Client: How does a binder grip a site where acidic side chains sit among oily ones, across a helix and neighbouring loops? My target is phosphate propanoyltransferase from Lysinibacillus capsici, possibly just one domain, and my binder is a nanobody.

Target: MKNKQVHAAVVTNQSIPIAISARHCHVNEKDFYYLFGREAALQSWKDLSQPGQFASQHVLTLKGPKGQIDKVRVLGPFRTATQIEISQTDAIKLGVTPPIRMSGDLEKSESITLIGPHGTLHKKQGLIIVQAHIHMDISDAIAFNVQDKEIVTVEICGDVRQLRLMNVVIRVSPAFVLEMHVDTDEANAAALQHYSIGKLIKME

Starting nanobody: EVQLVESGGGVVQPGGSLRLSCVASRISVSTNVMAWYRQTPGNQRDWLATITIEGQLYYADSVKGRFTVSRDNAKNTVYLQMNSLRPEDTALYYCRDTLNNYWGQGTLVTVSS

This is the structural model for those sequences.
């Protein structure tokens, strides 16, 4: 039974750090060796904010019917399914129509061709635009009074251009560090700067 | 700026007890969501317990029944009572002001025979 009373929107005082997620790829082990060669290794070049996640030095090219995008970063560690994350602007450049999904939700997603230094691979699915979301640990979720998978609105606090982003998904895990992830289109709409924050909008 | 100072750590035998304290300045513990975490070398911090503004208590499964979080508003202090300590409870223990996202520097607890 929900205990929330909903009357009017209230901007909470708690600040949520915002990270911009540029286009990138997650790969399974088989696809990685096909694209980069059997002697390649998926190794950390730069650790990412969420524990255990890293950027590698490997890049690949995305090719669609109307264009291609070079130097797309491969992240690690390996996943069970190869997943490609792009913006709507990227989709227009490639001539593709990927669905907006949460990470891991790849069934019947868009196709794409991956070009690596040692192989070219056509994926029949795996290309998505990732829905904006907030990583939280348990205490974060308690403090914000939200639950895993809850849909929320966030006010993105820019200098000149402020906006409210709706349909942001809460993700809760003891392994997460508090951080909102947006893509480059969302970031550009809000004119996000280096140290941008969001504030959760609560209905009272 | 908010400051959180943990104390009460030390060396204790398995089965023993310790009470950790977290003294806050420039915020009131009664108007914030306060939490305890711990960290072992090479690992991420683990959430242990939270006390809300309303005084509701939440615990991680690994410490439920053994640890108790409480606060003393007059002393602006949050406590973690740790009972039935085990060697795997050896860690650096942190207090956190969750609403403002401030952390203390931690207090070391070592559980060994």
């Amino acid at each position: 039974m929900k205990n929330k009373q909903v009357h009017a929107a209230v901007v909470t005082n708690q600040s949520i750090p915002i990270a911009i997620s540029a286009r990138h790829c997650h790969v399974n082990e088989k696809d990685f060796y096909y694209l980069f060669g059997r002697e390649a290794a998926l190794q950390s070049w730069k650790d990412l904010s969420q524990p255990g996640q890293f950027a590698s030095q490997h890049v690949l090219t995305l090719k669609g019917p109307k264009g291609q995008i070079d130097k797309v970063r491969v992240l690690g560690p390996f996943r069970t399914a190869t997943q490609i994350e792009i913006s709507q602007t990227d989709a227009i450049k490639l001539g593709v129509t990927p669905p907006i999904r949460m990470s891991g939700d790849l069934e019947k997603s868009e196709s794409i061709t991956l070009i690596g230094p040692h192989g070219t691979l056509h994926k029949k699915q795996g290309l998505i635009i990732v829905q904006a979301h907030i990583h939280m640990d348990i205490s974060d979720a308690i403090a914000f009074n939200v639950q895993d998978k809850e849909i929320v609105t966030v006010e993105i606090c820019g200098d000149v251009r402020q906006l409210r982003l709706m349909n942001v998904v809460i993700r809760v895990s003891p392994a997460f560090v508090l951080e909102m992830h947006v893509d480059t289109d969302e970031a550009n709409a809000a004119a996000l700067q280096h140290y941008s924050i969001g504030k959760l909008i609560k209905m009272e | 700026e908010v400051q959180l100072v943990e104390s009460g750590g030390g060396v204790v035998q398995p089965g023993g007890s310790l009470r950790l304290s977290c003294v806050a300045s420039r915020i009131s513990v009664s108007t914030n969501v306060m939490a305890w975490y711990r960290q072992t070398p090479g690992n991420q911090r683990d959430w242990l317990a939270t006390i809300t503004i309303e005084g509701q208590l939440y615990y991680a499964d690994s410490v439920k029944g053994r640890f108790t979080v409480s606060r003393d508003n007059a002393k602006n202090t949050v406590y973690l009572q740790m009972n039935s300590l085990r060697p795997e409870d050896t860690a650096l223990y942190y207090c956190r002001d969750t609403l403002n996202n401030y952390w203390g520097q931690g207090t070391l607890v070592t559980v060994s025979s």

Consultant: It has to cover the oily patches without stranding the charges. Every structure and outcome here is computed, and none is measured. Numbering runs sequentially along each chain, without an antibody scheme, and each mutant is built on and compared with the best design so far.

Client: What does V33L/A35D/R96N do to affinity?

Consultant: It sharply reduces predicted affinity, leaving no reliable pose. The binder's Val33, in CDR1, lay against target Ala143, and its Ala35 grazed target Ser139. Its Arg96, in CDR3, formed salt bridges with target Asp137 and Asp140. Removing that positive charge while adding an acid plausibly repels this acidic patch.

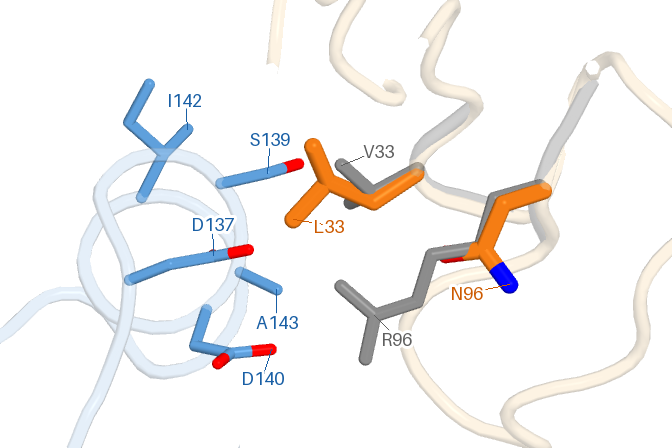
R96N and V33L overlaid on the earlier pose near target Asp137, Asp140 and Ala143, with old side chains gray, new ones orange and target residues blue. The close-ups each come from a single predicted structure, whose polar contacts are dashed; some don't hold up in repeat predictions, and the text doesn't count them.

Client: Is the effect of R96I/L99N positive, negative or null?

Consultant: Strongly negative in the prediction, with no trustworthy placement. Isoleucine cannot replace the binder's Arg96 salt bridges, and asparagine makes its Leu99, which rested on target Gln14, polar. Either could be responsible.

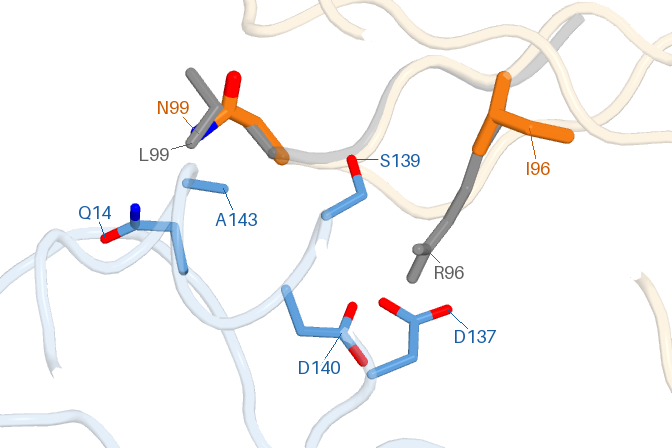
L99N and R96I overlaid on the earlier pose near target Gln14, Asp137 and Asp140.

Client: Would you expect Y58T/R96I/L99N to destabilise the complex?

Consultant: Yes, the predicted complex is far less stable. The previous edits recur, and the binder also loses the CDR2 ring of Tyr58, which touched target Ile142. The pose is again uncertain, so threonine's own effect is hidden.

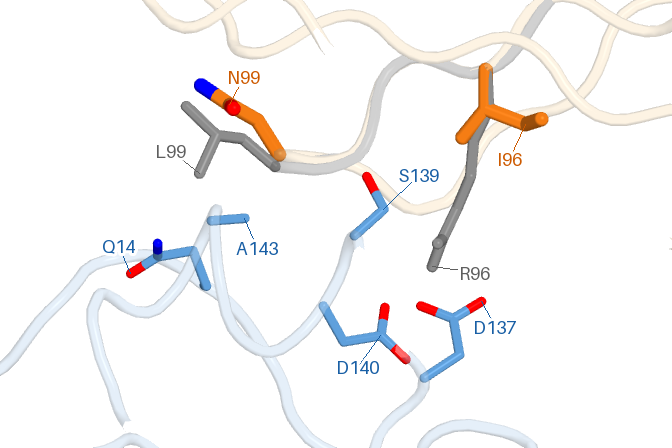
L99N and R96I from this mutant, overlaid on the earlier pose near target Gln14, Asp137 and Asp140.

Client: What does V33G alone do to affinity?

Consultant: Predicted affinity falls steeply, and no dependable pose emerges. Glycine removes the binder side chain that met target Ala143. It may also loosen CDR1, since valine restrains a backbone much more.

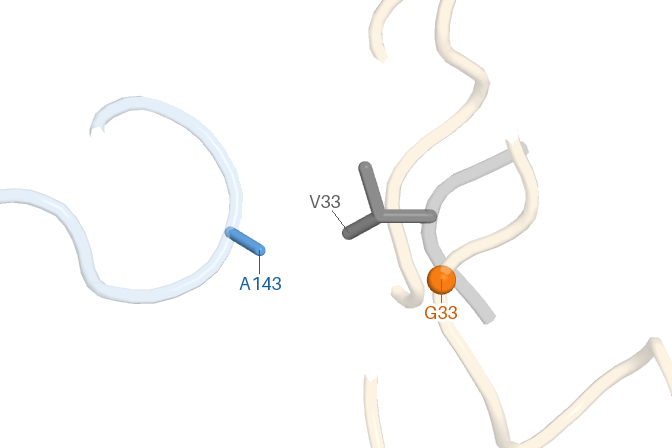
V33G beside target Ala143.

Client: Is V33M/Y58D positive, negative or null?

Consultant: Strongly negative for predicted binding, with the placement unresolved. Methionine lengthens the binder side chain beside target Ala143, while aspartate puts a charge where a ring met target Ile142. Crowding or a poorly solvated charge could explain it.

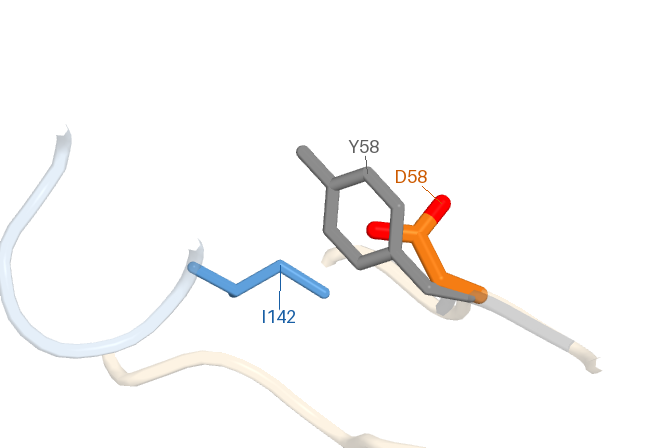
Y58D overlaid on the earlier pose beside target Ile142.

Client: Would Y58D/R96L/T98N destabilise the complex?

Consultant: Yes, severely in the model, which finds no convincing pose. Besides losing its ring and salt bridges, the binder loses Thr98, which hydrogen-bonded to target Ser139 and touched Ala143. The starting sequence remains the best design so far.

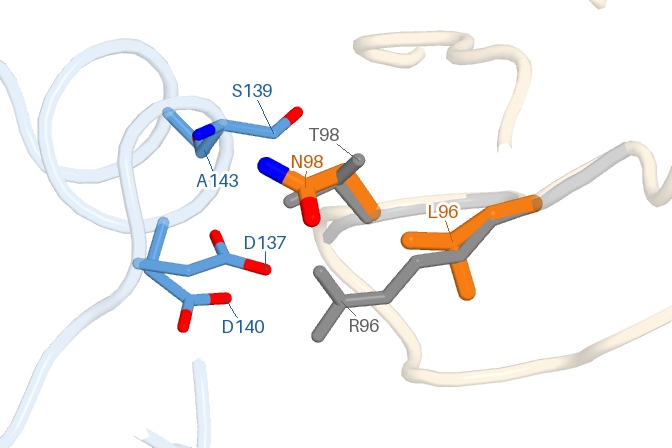
T98N and R96L overlaid on the earlier pose near target Ser139, Asp140 and Ala143.

Client: What does Y58T alone do to affinity?

Consultant: It raises predicted affinity and is carried forward. The pose shifts, and binder Thr58 touches target Ile138 where tyrosine touched Ile142. The binder's Val33 leaves target Ala143 for Ile142, its Thr52 also meets Ile142, and its Trp47 reaches target Pro174. Binder Arg96 loses its bridge to target Asp137 but keeps Asp140, and binder Gln44 leaves target Ala175. The gain may come from this reseating as a whole.

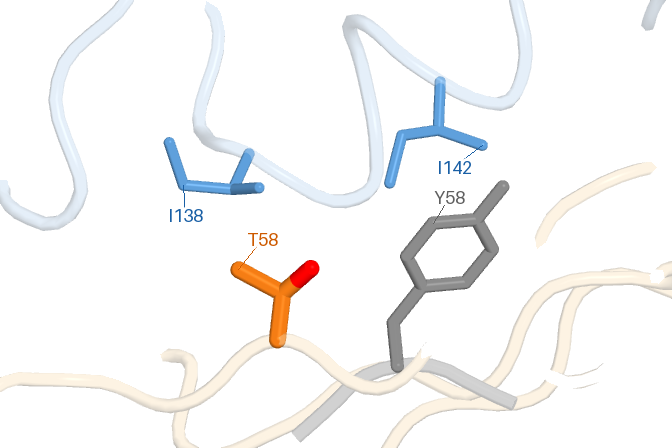
Y58T beside target Ile138 and Ile142.

Client: Is L99D positive, negative or null?

Consultant: Strongly negative, the prediction says, and the pose becomes unreliable. Binder Leu99 now nestles against target Val10, Val11, Thr12 and Ala143, with a backbone hydrogen bond to Thr12. Aspartate would probably shed water in this largely nonpolar niche without finding a countercharge.

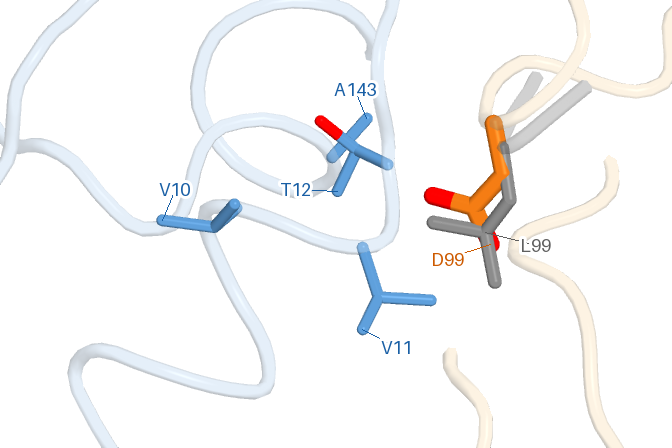
L99D among target Val10, Val11, Thr12 and Ala143.

Client: Would T58I/T98S destabilise the complex?

Consultant: No, the model favors a more stable complex, and both edits are kept. Binder Ile58 meets target Ile142 in place of Ile138. Binder Ser98 loses threonine's close packing with target Ser139 and Ala143, but retains the hydrogen bond to Ser139 and the backbone bond to target Gln14. The methyl group seems dispensable, though neither edit can be credited separately.

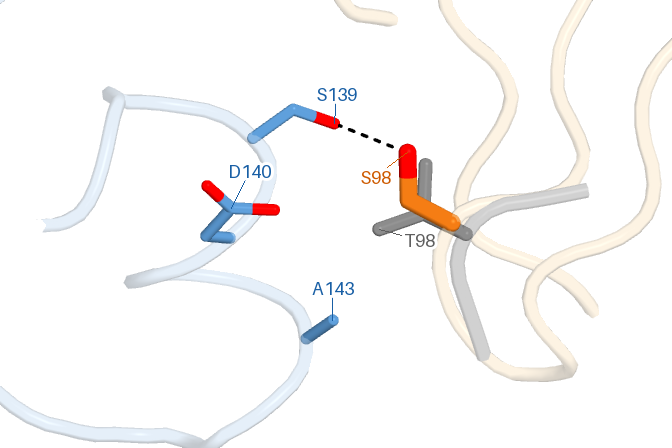
T98S near target Ser139, Asp140 and Ala143.

Client: What does V33I/R96P/N101L do to affinity?

Consultant: It greatly reduces predicted affinity, and no credible pose remains. The binder side chain facing target Ile142 grows, while proline removes the bridge to target Asp140 and constrains CDR3. Leucine also cannot make the side-chain hydrogen bond that binder Asn101 offers target Gln14.

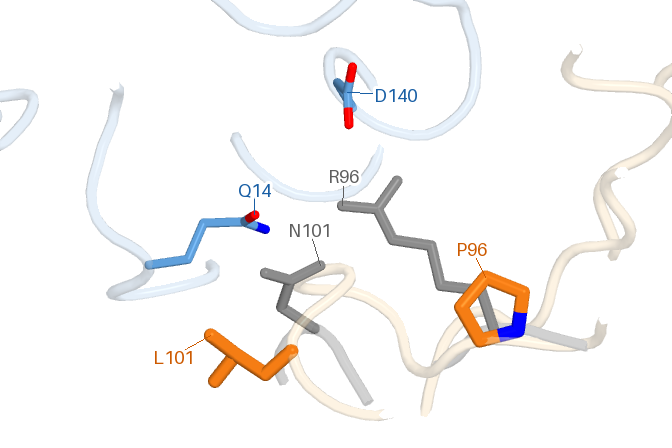
N101L and R96P overlaid on the earlier pose near target Gln14 and Asp140.

Client: Is N32S/I58Y/L99I positive, negative or null?

Consultant: Positive in the prediction, making this the best design so far. The binder's restored Tyr58 spans target Ile138 and Ile142. Its Ile99 keeps target Val10, Val11 and the backbone bond to Thr12, trading packing on Thr12 for Ala143. Binder position 32 has no lasting contact before or after. Better nonpolar coverage is a plausible cause, and tyrosine's return suggests that the preference at 58 depends on pose and neighbours.

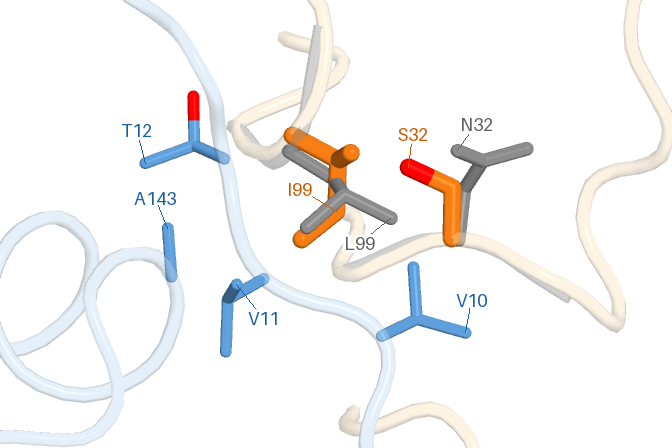
L99I and N32S, shown with target Val10, Val11, Thr12 and Ala143.

Client: Would T52K/Y58F/R96Q destabilise the complex?

Consultant: Yes, the modelled complex is much weaker and adopts a different pose. Binder Lys52 abandons target Ile142 for a salt bridge to Asp137 and a hydrogen bond to the Pro174 backbone. Binder Phe58 has no persistent contact, and Gln96 only brushes target Pro174, losing arginine's links to Gln14 and Asp140. A new salt bridge apparently cannot repay those losses.

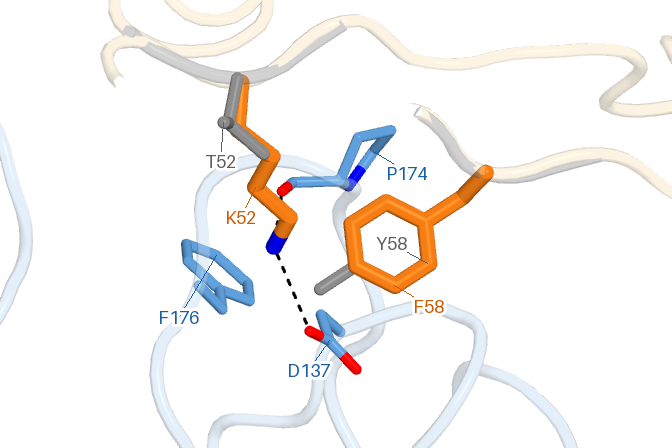
T52K and Y58F near target Asp137, Pro174 and Phe176, with the old binder overlaid on the new pose.

Client: What does T31P/N101R do to affinity?

Consultant: Predicted affinity drops heavily, with no secure placement. Binder Thr31 only skimmed target Val10, but proline may distort CDR1. Binder Asn101 hydrogen-bonded to target Gln14, and arginine may be too long to reproduce that fit.

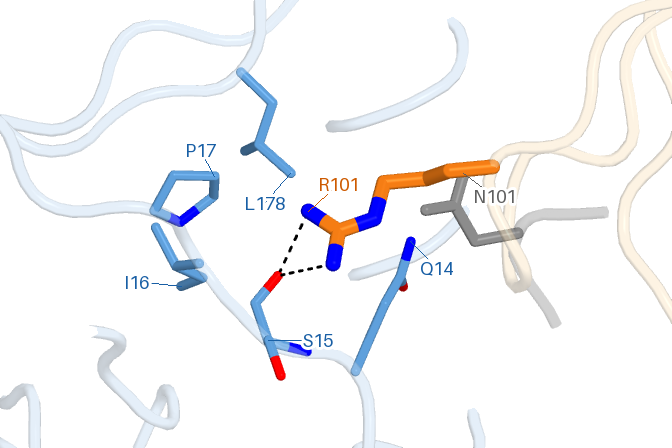
N101R near target Gln14, Ser15, Ile16, Pro17 and Leu178.

Client: Is V33I/I53V positive, negative or null?

Consultant: Strongly negative for predicted affinity. Binder Ile33 still touches target Ile142, but Val53 loses isoleucine's contact with target Val10, and binder Ser98 loses its backbone bond to target Gln14. Even these conservative edits may disturb how the loops sit.

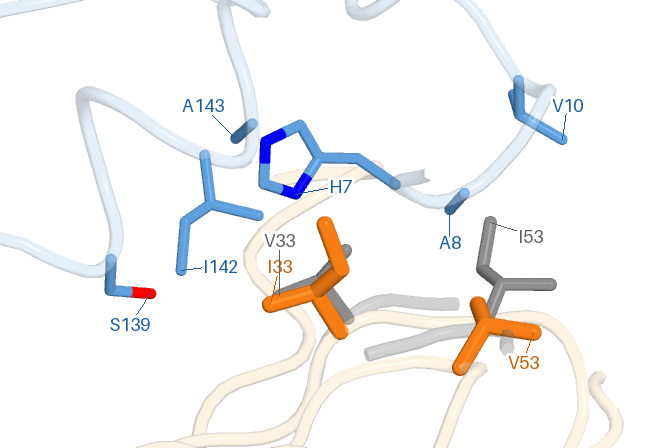
V33I and I53V near target Val10, Ser139, Ile142 and Ala143.

Client: Would I53A destabilise the complex?

Consultant: No, predicted stability stays about the same, and the edit is not kept. Binder Ala53 also loses target Val10, so that contact looks expendable. This casts suspicion on V33I in the previous mutant, without isolating it.

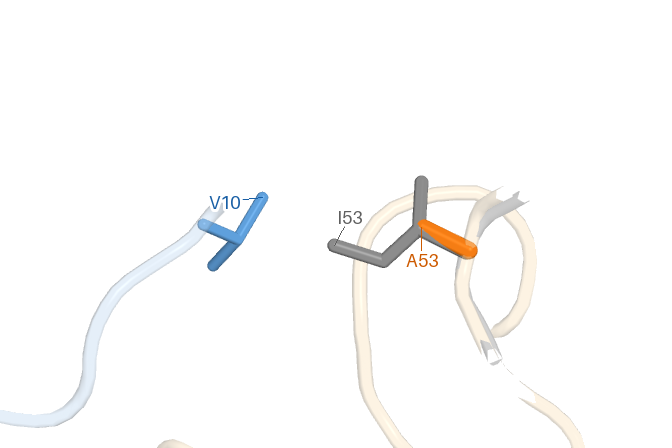
I53A beside target Val10.

Client: What does R96Y/I99V do to affinity?

Consultant: It lowers predicted affinity a great deal, leaving the pose in doubt. Tyrosine lacks the charge that paired binder Arg96 with target Asp140. Valine shortens the binder's reach toward target Val10, Val11 and Ala143, though its separate cost is unknown.

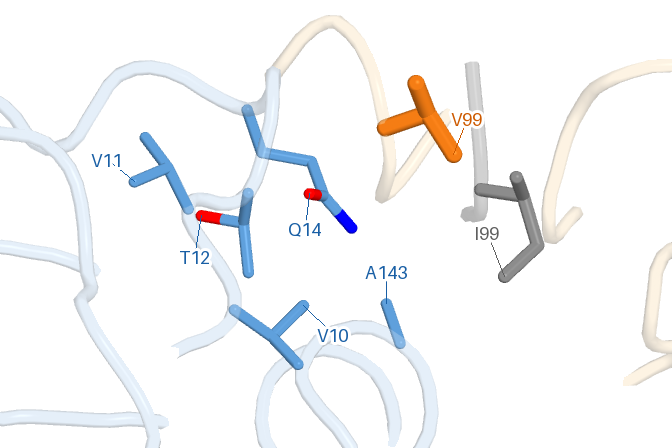
I99V among target Val10, Val11, Thr12, Gln14 and Ala143.

Client: Is V33D/Y58S/I99V positive, negative or null?

Consultant: Strongly negative in the model, again without a reliable pose. The binder gains an acid facing target Ile142, loses its ring over target Ile138 and Ile142, and shortens residue 99. Each edit removes nonpolar surface, which plausibly adds up.

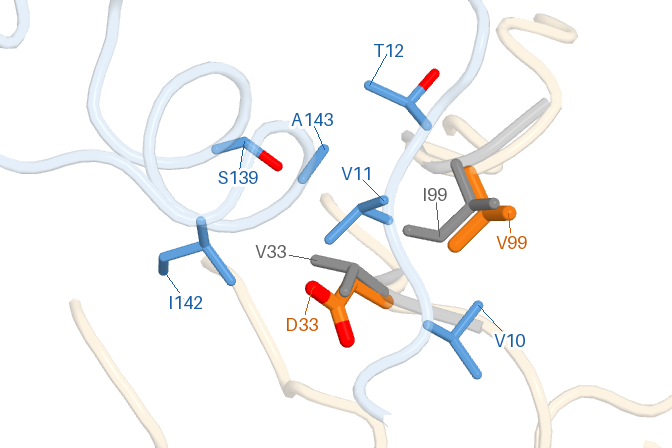
I99V and V33D overlaid on the earlier pose near target Val10, Val11, Ile142 and Ala143.

Client: Which design is best overall?

Consultant: The one carrying N32S/T98S/L99I relative to the start, with position 58 back at tyrosine. It is predicted to bind far better than the start, through a confidently modelled interface.

Final nanobody: EVQLVESGGGVVQPGGSLRLSCVASRISVSTSVMAWYRQTPGNQRDWLATITIEGQLYYADSVKGRFTVSRDNAKNTVYLQMNSLRPEDTALYYCRDSINNYWGQGTLVTVSS

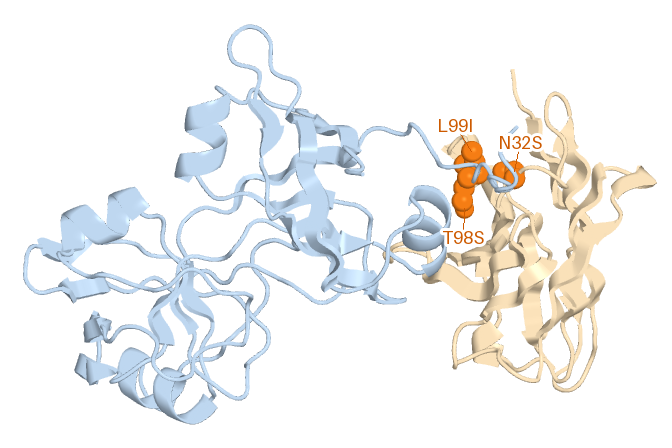
The whole final complex, with the target pale blue, the binder pale orange and side chains that differ from the start as orange spheres.

Client: So what does this target want from a binder?

Consultant: The predictions favor nonpolar cover for the target's Ile138 and Ile142, supplied by binder Val33, Trp47, Thr52 and Tyr58, and a branched hydrophobe such as Ile99 against target Val10, Val11 and Ala143.

They also favor polar partners: binder Arg96 for target Asp140, Tyr37 for target Asp137, the small hydroxyls of Thr50 and Ser98 for target Ser139, and Asn101 for target Gln14. Binder position 58 accepts several side chains depending on context, and 53 tolerates alanine.

The predictions argue against an acid at binder position 99, glycine at 33 and, less directly, any other replacement of Val33. Every mutant lacking Arg96 also fares far worse, although each carries other edits too.